The target is a heme NO-binding domain-containing protein from Stappiaceae.

Target sequence: MKGIVFNEFFSLVDEAFGAEVTEKIIVDAELANDGAYTGVGNYDTAEMVRLVKCLHAETNVPVADLLQTFGKHLLGIFKAGHTAYFESCKSLFEFVRSVEDQIHVDVLKLYPDAELPHLTATQVSSDELSLVYRSSRRMADLAEGLLWGAIDHYGETIELTRTELPDVDGDQCAQFTLVRR

Starting minibinder: MKTKKELLKDFLKLFPDSNESVVLYPEDGDGDYEFDEEAFEELYEELEKDPKKFLEDHFGPFFQ

In silico complex, binder last:
Amino acid sequence: MKGIVFNEFFSLVDEAFGAEVTEKIIVDAELANDGAYTGVGNYDTAEMVRLVKCLHAETNVPVADLLQTFGKHLLGIFKAGHTAYFESCKSLFEFVRSVEDQIHVDVLKLYPDAELPHLTATQVSSDELSLVYRSSRRMADLAEGLLWGAIDHYGETIELTRTELPDVDGDQCAQFTLVRR
Amino acid sequence: MKTKKELLKDFLKLFPDSNESVVLYPEDGDGDYEFDEEAFEELYEELEKDPKKFLEDHFGPFFQ
Repeated sequence: MKGIVFNEFFSLVDEAFGAEVTEKIIVDAELANDGAYTGVGNYDTAEMVRLVKCLHAETNVPVADLLQTFGKHLLGIFKAGHTAYFESCKSLFEFVRSVEDQIHVDVLKLYPDAELPHLTATQVSSDELSLVYRSSRRMADLAEGLLWGAIDHYGETIELTRTELPDVDGDQCAQFTLVRR
Repeated sequence: MKTKKELLKDFLKLFPDSNESVVLYPEDGDGDYEFDEEAFEELYEELEKDPKKFLEDHFGPFFQ
């Protein structure tokens, strides 16, 4: 995870909860670098998970809400660095399908052992897409936030609903239903 | 059948703006992307050293 992602997270916490909360979660998360992230540096995703858990403990905001809000912001950062790809997709549904059908396919051709979430996209109708998420990382709340960010990018009126599915071999499973209005 | 280097070049063309040191815009604007071959070979060597780190560092949001 790029250090810019951590620095943007701290900025969001500063704005929402104040600098004292940001300082407290940095201490409580026991970060190896004491919260000193270089924007271009690379860091363990587990450090973000610890920060989010500490933020929950400090603010009493549910982890799910924190992860969804952060995921929405994270997509904005990611889009800014990958604008050509986002612009190559004509719609939200084309983008969501392309993550599995193009990005994950291409990555697995290069690295068959890559650990990717399983995303099964089904075009139910011209105005409805079903996306089944399965991952051992159990980050369905973050994935939902990323979807809300993508909805904002394409500017379509989309109703997003989520249905929890039973775990598969300890992997979290969720169905995202996207309906164009 | 494409080589691993050809597959990586095809993948990088999807993200020219995040790989500007390696992927070069065509002069006419409508042609195919070109590559700085020396920069590409250095990137390929780094990638082969630690593929998991490379994917997390550059494309992590696609893999959450």

Every structure described here, and every verdict on whether a change helped, hurt or preserved binding, was computed rather than measured.

## Step 1: Position 4

The first change put phenylalanine in place of Lys4, which lay in the binder's first helix against the target's Leu110 and Tyr111. The variant was predicted to lose much of its affinity, and the starting design remained the parent.

No reliable bound structure emerged. A ring might seem a natural partner for leucine and tyrosine, but this spot may need lysine's flexibility or its charged tip.

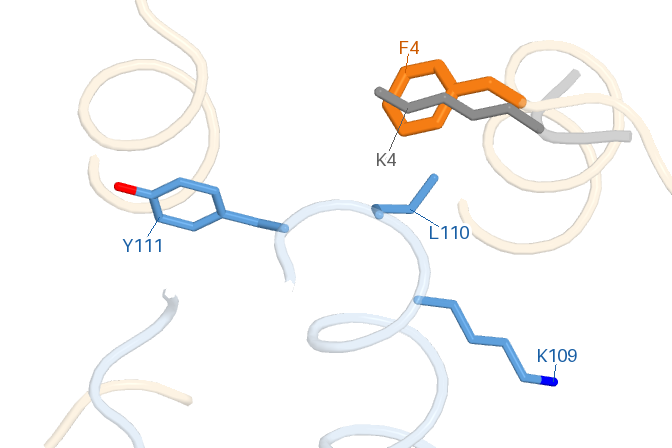
Phenylalanine (orange) in place of Lys4 (gray), with the target's Lys109, Leu110 and Tyr111 in blue. Only one of the repeated predictions is pictured each time, with dashes for its possible hydrogen bonds; the text goes by what most predictions agree on, which may be fewer bonds.

## Step 2: Position 55

The binder received phenylalanine in place of Leu55, a residue of its third helix that touched the target's Val107 and Tyr111. Predicted binding improved, and the variant became the parent.

Phe55 kept both partners and also reached Leu110, so the larger ring probably covered this hydrophobic patch more fully. Among other shifts, the binder's Lys52 met Tyr111 as its Leu47 let go, and its Ser18 formed a backbone hydrogen bond with the target's Gly81.

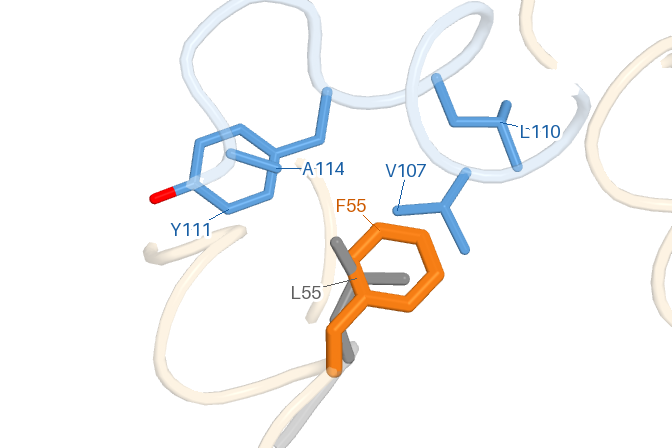
Phenylalanine in place of Leu55, beside the target's Val107, Leu110 and Tyr111.

## Step 3: Position 63

Next came leucine in place of Phe63, which rested on the target's Val107 and Leu116 at the end of the third helix. This yielded a binder predicted to grip more firmly than the parent, and the change was carried forward.

Leu63 touched only Leu116, but the neighboring Phe62 now reached the target's Phe95, and the binder's Leu14 met Tyr85. A smaller side chain may have let the residues around it settle better.

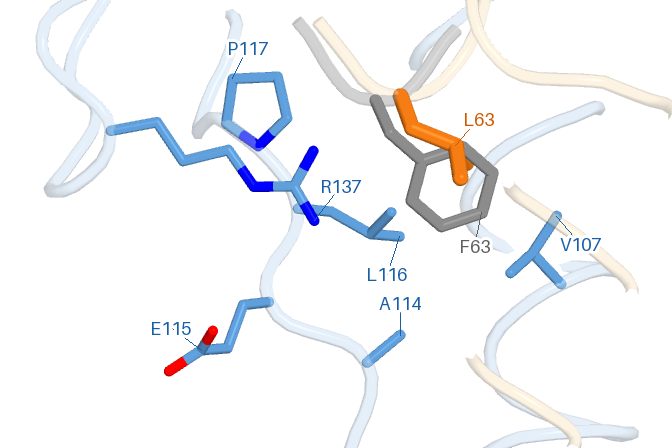
Leucine in place of Phe63, near the target's Val107, Leu116 and Pro117.

## Step 4: Position 15

This step tried asparagine in place of Phe15, a loop residue nestled against the target's His82, Tyr85 and Ile103. The variant was expected to fall far short of the parent in binding and was dropped.

It could not be placed on the target with confidence. A small polar amide is probably a poor substitute for a ring among these aromatic and aliphatic side chains.

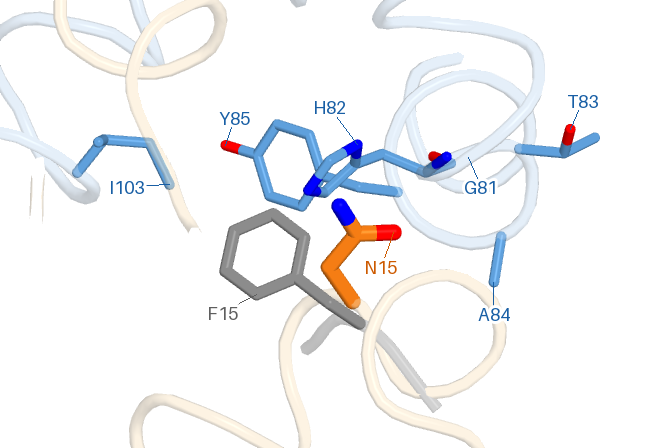
Asparagine in place of Phe15, laid onto the parent's pose near the target's His82, Tyr85 and Ile103.

## Step 5: Positions 11 and 57

Two changes came together: serine in place of Phe11 and glutamine in place of Asp57. From the first helix, Phe11 contacted the target's Ile103, Asp106, Val107 and Leu110, while Asp57, in the third, touched Asn42. The predicted result was a large loss of binding, so the parent stayed.

The model found no dependable binding mode. Stripping a ring from so broad a contact is the likelier cause, though neither change was tried alone.

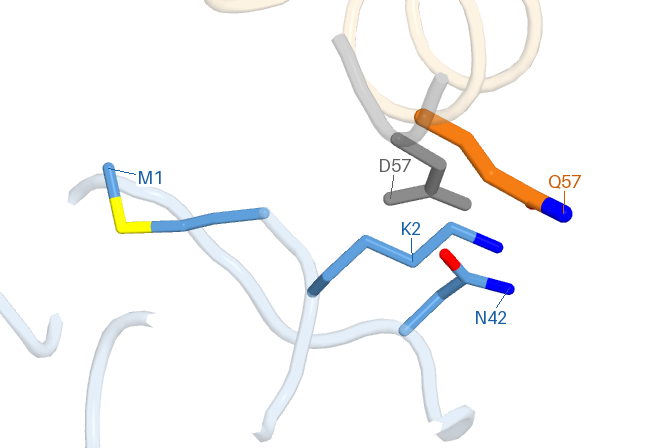
Glutamine in place of Asp57, near the target's Met1, Lys2 and Asn42.

## Step 6: Positions 63 and 64

The binder's tail took valine in place of Leu63 and phenylalanine in place of Gln64. Leu63 touched the target's Leu116; Gln64 lay against Leu142 and Leu146 and hydrogen-bonded through its backbone to Tyr133. The pair was predicted to benefit binding, and both changes entered the parent.

Val63 kept Leu116. Phe64 gave up Tyr133 and Leu146 and sat among Met1, Thr45, Leu74 and Leu142. The binder's Phe59 also gained the target's Phe78, and its Pro61 gained Leu146. A ring plausibly suits these largely nonpolar surroundings better than an amide, but the credit cannot be divided between the changes.

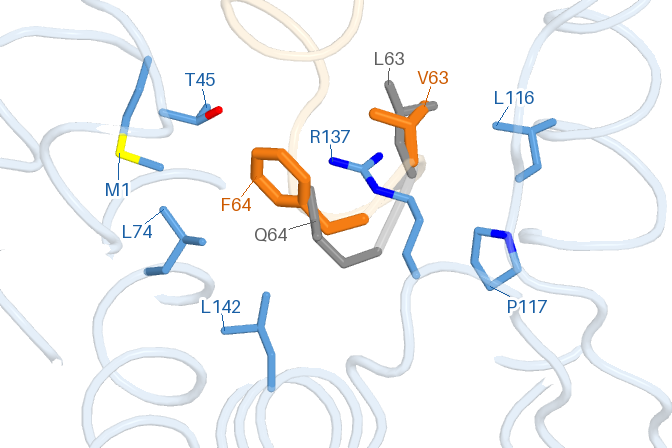
Valine in place of Leu63 and phenylalanine in place of Gln64, with the target's Met1, Thr45, Leu74, Leu116 and Leu142.

## Step 7: Position 55

Here leucine went back in place of Phe55, which spanned the target's Val107, Leu110 and Tyr111. Predicted affinity fell sharply, and phenylalanine was retained.

Leu55 no longer reached Leu110, and the binder's Asp17, Lys52 and Phe59 lost their contacts with Ala84, Tyr111 and Phe78, respectively. This mirrored step 2 and suggested that the ring also helps seat other parts of the binder.

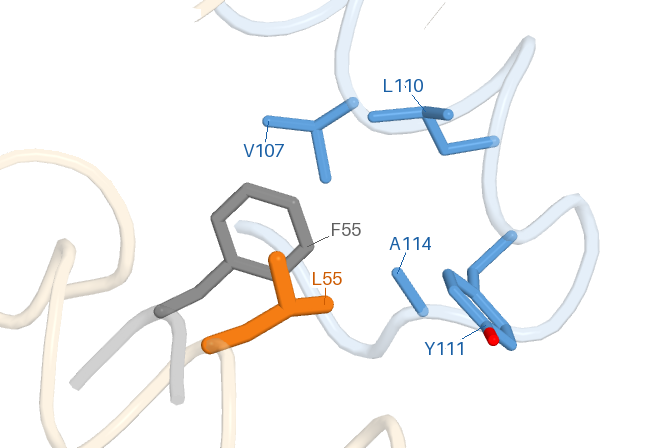
Leucine in place of Phe55, beside the target's Val107, Leu110 and Tyr111.

## Step 8: Position 17

The change was tyrosine in place of Asp17, a loop residue that touched the target's His82, Thr83 and Ala84 and hydrogen-bonded to the backbone of the latter two. The net effect on predicted binding was about nil, and the parent was kept.

Tyr17 made no lasting contact with the target, so the contacts alone do not explain the tie. Perhaps aspartate's hydrogen bonds were worth little because water could satisfy the same groups.

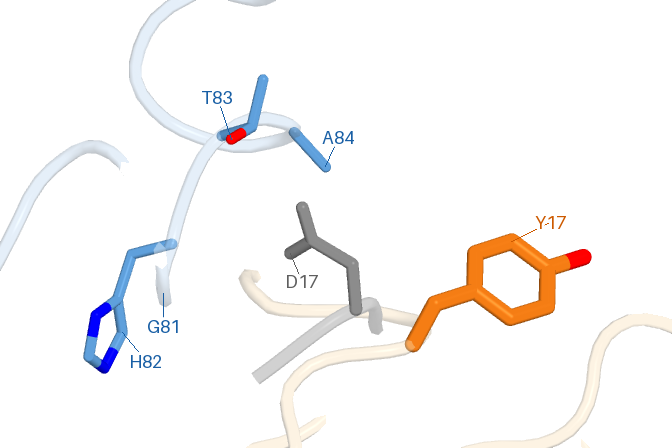
Tyrosine in place of Asp17, near the target's His82, Thr83 and Ala84.

## Step 9: Positions 55 and 63

This variant combined tyrosine in place of Phe55 with leucine in place of Val63. The old residues touched the target's Val107, Leu110 and Tyr111, and its Leu116, respectively. The resulting binder was predicted to hold on far less firmly than the parent and was set aside.

No trustworthy complex was obtained. Leu63 had served well in step 3, which casts suspicion on tyrosine's hydroxyl in a hydrophobic patch. However, leucine might also fit poorly beside the newer Phe64.

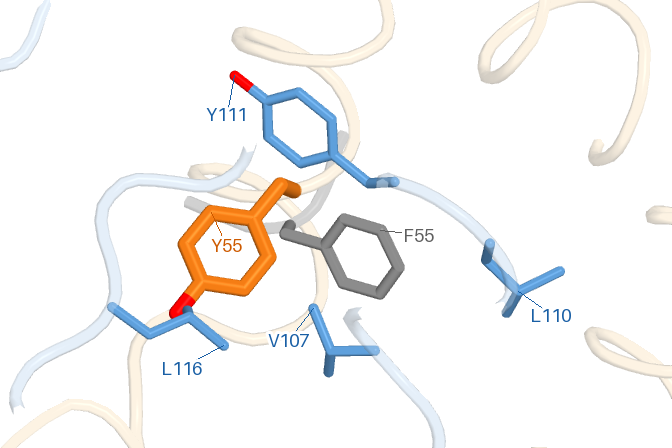
Tyrosine in place of Phe55 and leucine in place of Val63, laid onto the parent's pose near the target's Val107, Leu110, Tyr111 and Leu116.

## Step 10: Position 62

Alanine went in place of Phe62, a third-helix residue surrounded by the target's Phe78, Tyr85, Phe95, Val99 and Ile103, with a backbone hydrogen bond to His104. The variant was expected to bind far more weakly than the parent, which stayed.

Ala62 merely grazed His104. The binder's Phe11, Asp17 and Phe59 also lost contacts, although its Glu56 gained a backbone hydrogen bond to the target's Met1. A methyl group presumably left the hydrophobic pocket unfilled.

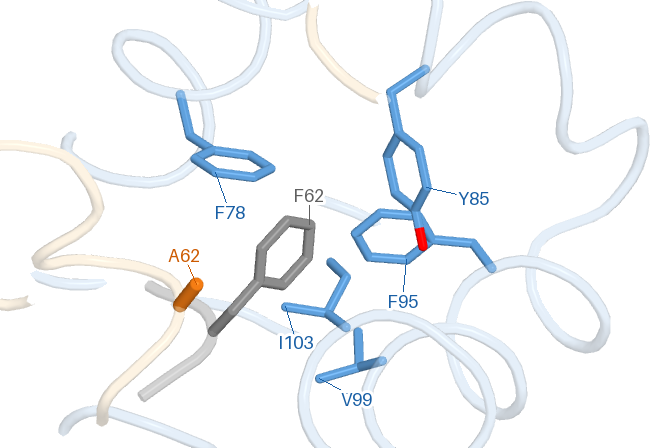
Alanine in place of Phe62, with the target's Phe78, Tyr85, Phe95, Val99 and Ile103.

## Step 11: Position 62

The next variant had lysine in place of Phe62, the occupant of the target pocket between Phe78 and Ile103. Modelling pointed to a severe loss of binding, and the change was discarded.

The binder had no well-defined position on the target. Lysine has the length that alanine lacks, but burying its charge among nonpolar side chains would likely be costly.

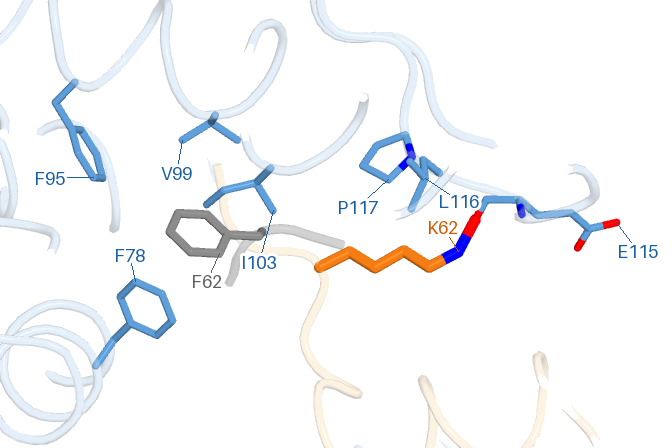
Lysine in place of Phe62, near the target's Phe78, Phe95, Val99 and Ile103.

## Step 12: Position 55

This step put glycine in place of Phe55, the ring lying across the target's Val107, Leu110 and Tyr111. The change was predicted to be highly detrimental to binding and was not kept.

No convincing arrangement of the complex was found. Glycine offers the patch no side chain, and its flexibility may also have loosened the third helix.

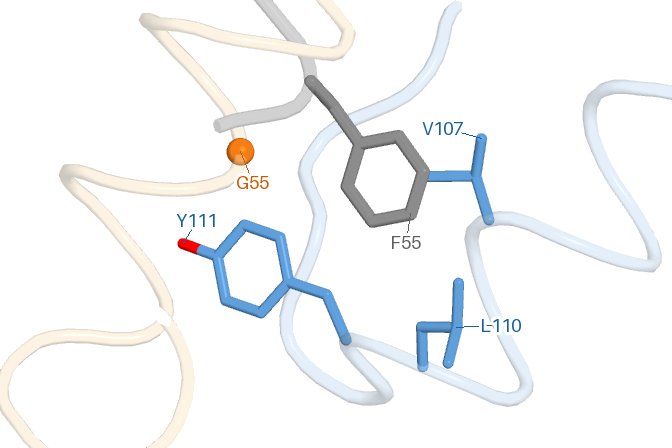
Glycine in place of Phe55, beside the target's Val107, Leu110 and Tyr111.

## Step 13: Position 7

The first helix received phenylalanine in place of Leu7, which leaned on the target's Lys109 and Leu110. The variant's predicted affinity was far lower, and the parent stood.

Phe7 touched the same residues. Elsewhere, the binder's Ser18 gained a backbone hydrogen bond with Gly81, and its Asp17 slipped off Ala84. These small shifts do not explain so large a drop.

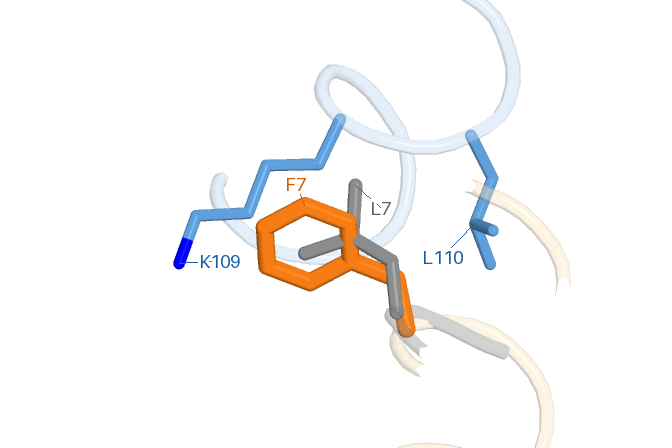
Phenylalanine in place of Leu7, beside the target's Lys109 and Leu110.

## Step 14: Position 61

The binder was given glutamate in place of Pro61, which sat in the third helix against the target's Leu74, Phe78 and Leu146. Computed binding was badly impaired, so proline stayed.

Glu61 kept only Phe78. The binder's Phe11, Asp17 and Ser18 lost contacts too, while its Leu47 picked up Leu110. A carboxylate probably suits this greasy surface poorly, and proline's rigidity may have helped shape the tail.

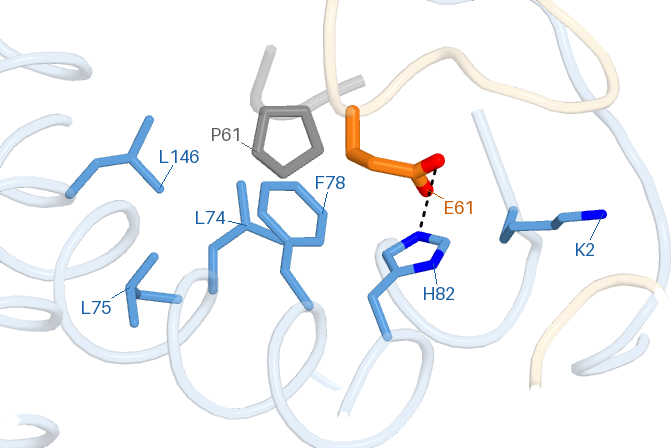
Glutamate in place of Pro61, near the target's Leu74, Phe78 and Leu146.

## Step 15: Position 55

Threonine was tried in place of Phe55, the binder's link to the target's Val107, Leu110 and Tyr111. It gave a binder with a much weaker predicted grip than the parent, and was not adopted.

The bound structure was too uncertain to read. Short, partly polar and ill-suited to helices, threonine probably could not cover a patch for which even leucine seemed too small.

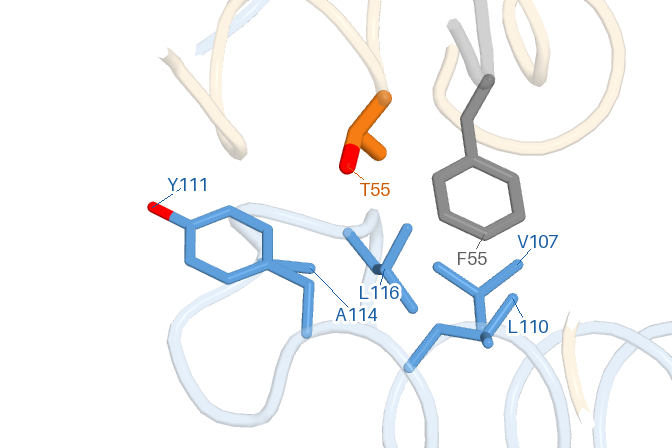
Threonine in place of Phe55, beside the target's Val107, Leu110 and Tyr111.

## Step 16: Positions 57 and 62

This step paired tryptophan in place of Asp57 with methionine in place of Phe62. Asp57 touched the target's Asn42 and hydrogen-bonded to the backbone of Met1, while Phe62 filled the hydrophobic pocket. The variant was expected to trail the parent in binding by a wide margin, and neither change was kept.

Trp57 lay against Lys2 and Asn42 without the hydrogen bond. Met62 retained Phe78, Ile103 and the backbone bond to His104, but missed Tyr85, Phe95 and Val99. The binder's Phe11, Phe59 and Pro61 each lost a partner as well. Incomplete filling of the pocket is a plausible cause, though tryptophan may share the blame.

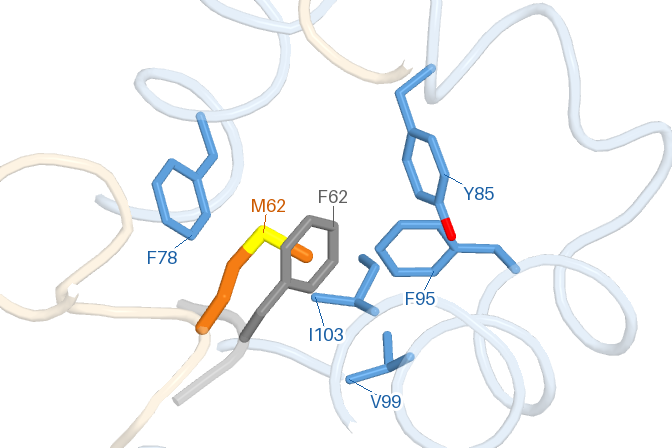
Methionine in place of Phe62, with the target's Phe78, Tyr85, Phe95, Val99 and Ile103.

## Step 17: Positions 62 and 64

The changes were glutamate in place of Phe62 and glutamine in place of Phe64. The first ring occupied the target pocket between Phe78 and Ile103, and the second touched Met1, Thr45, Leu74 and Leu142. Together the changes brought a steep predicted loss of binding, leaving the parent in place.

Glu62 abandoned the pocket contacts and hydrogen-bonded to the target's His82, while Gln64 only brushed Pro117 and Arg137. The binder's Asp17, Asp57 and Phe59 also lost contacts, and its Ser18 and Leu47 gained some. The new polar interactions apparently could not make up for the missing rings, whose separate contributions were not resolved.

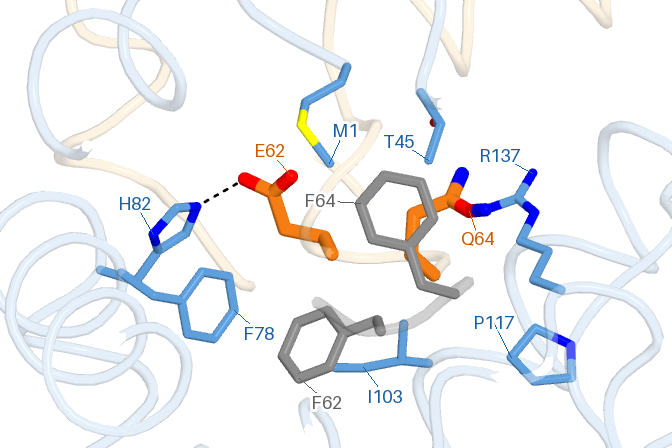
Glutamate in place of Phe62 and glutamine in place of Phe64, with the target's Met1, Phe78, His82, Ile103, Pro117 and Arg137.

## What this target wants

The best design was the one from step 6, carrying Phe55, Val63 and Phe64. Its interface was modelled with confidence, and it was predicted to bind far better than the starting design.

Final sequence: MKTKKELLKDFLKLFPDSNESVVLYPEDGDGDYEFDEEAFEELYEELEKDPKKFFEDHFGPFVF

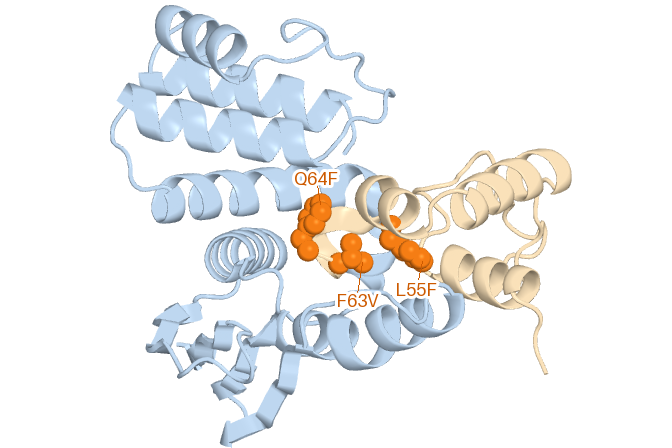
The final complex, with the target in pale blue, the binder in pale orange and the side chains that differ from the start as orange spheres.

The predictions favored a hydrophobic interface built on well-fitted phenylalanines. The clearest cases were binder position 62, in the target pocket of Phe78, Tyr85, Phe95, Val99 and Ile103, and position 55, across Val107, Leu110 and Tyr111. They also favored keeping Phe15 against the target's His82 and Tyr85, and Pro61 against Leu74, Phe78 and Leu146.

At binder position 63, an aliphatic side chain beside the target's Leu116 was preferred to a ring. Phe11 and Phe64 also looked valuable, though each was changed only alongside another residue. Position 17 tolerated the loss of its hydrogen bonds.

The predictions argued against small, polar or charged replacements for the anchoring residues, and against adding rings indiscriminately. At binder positions 4 and 7, near the target's Leu110, the original lysine and leucine fared far better than phenylalanine.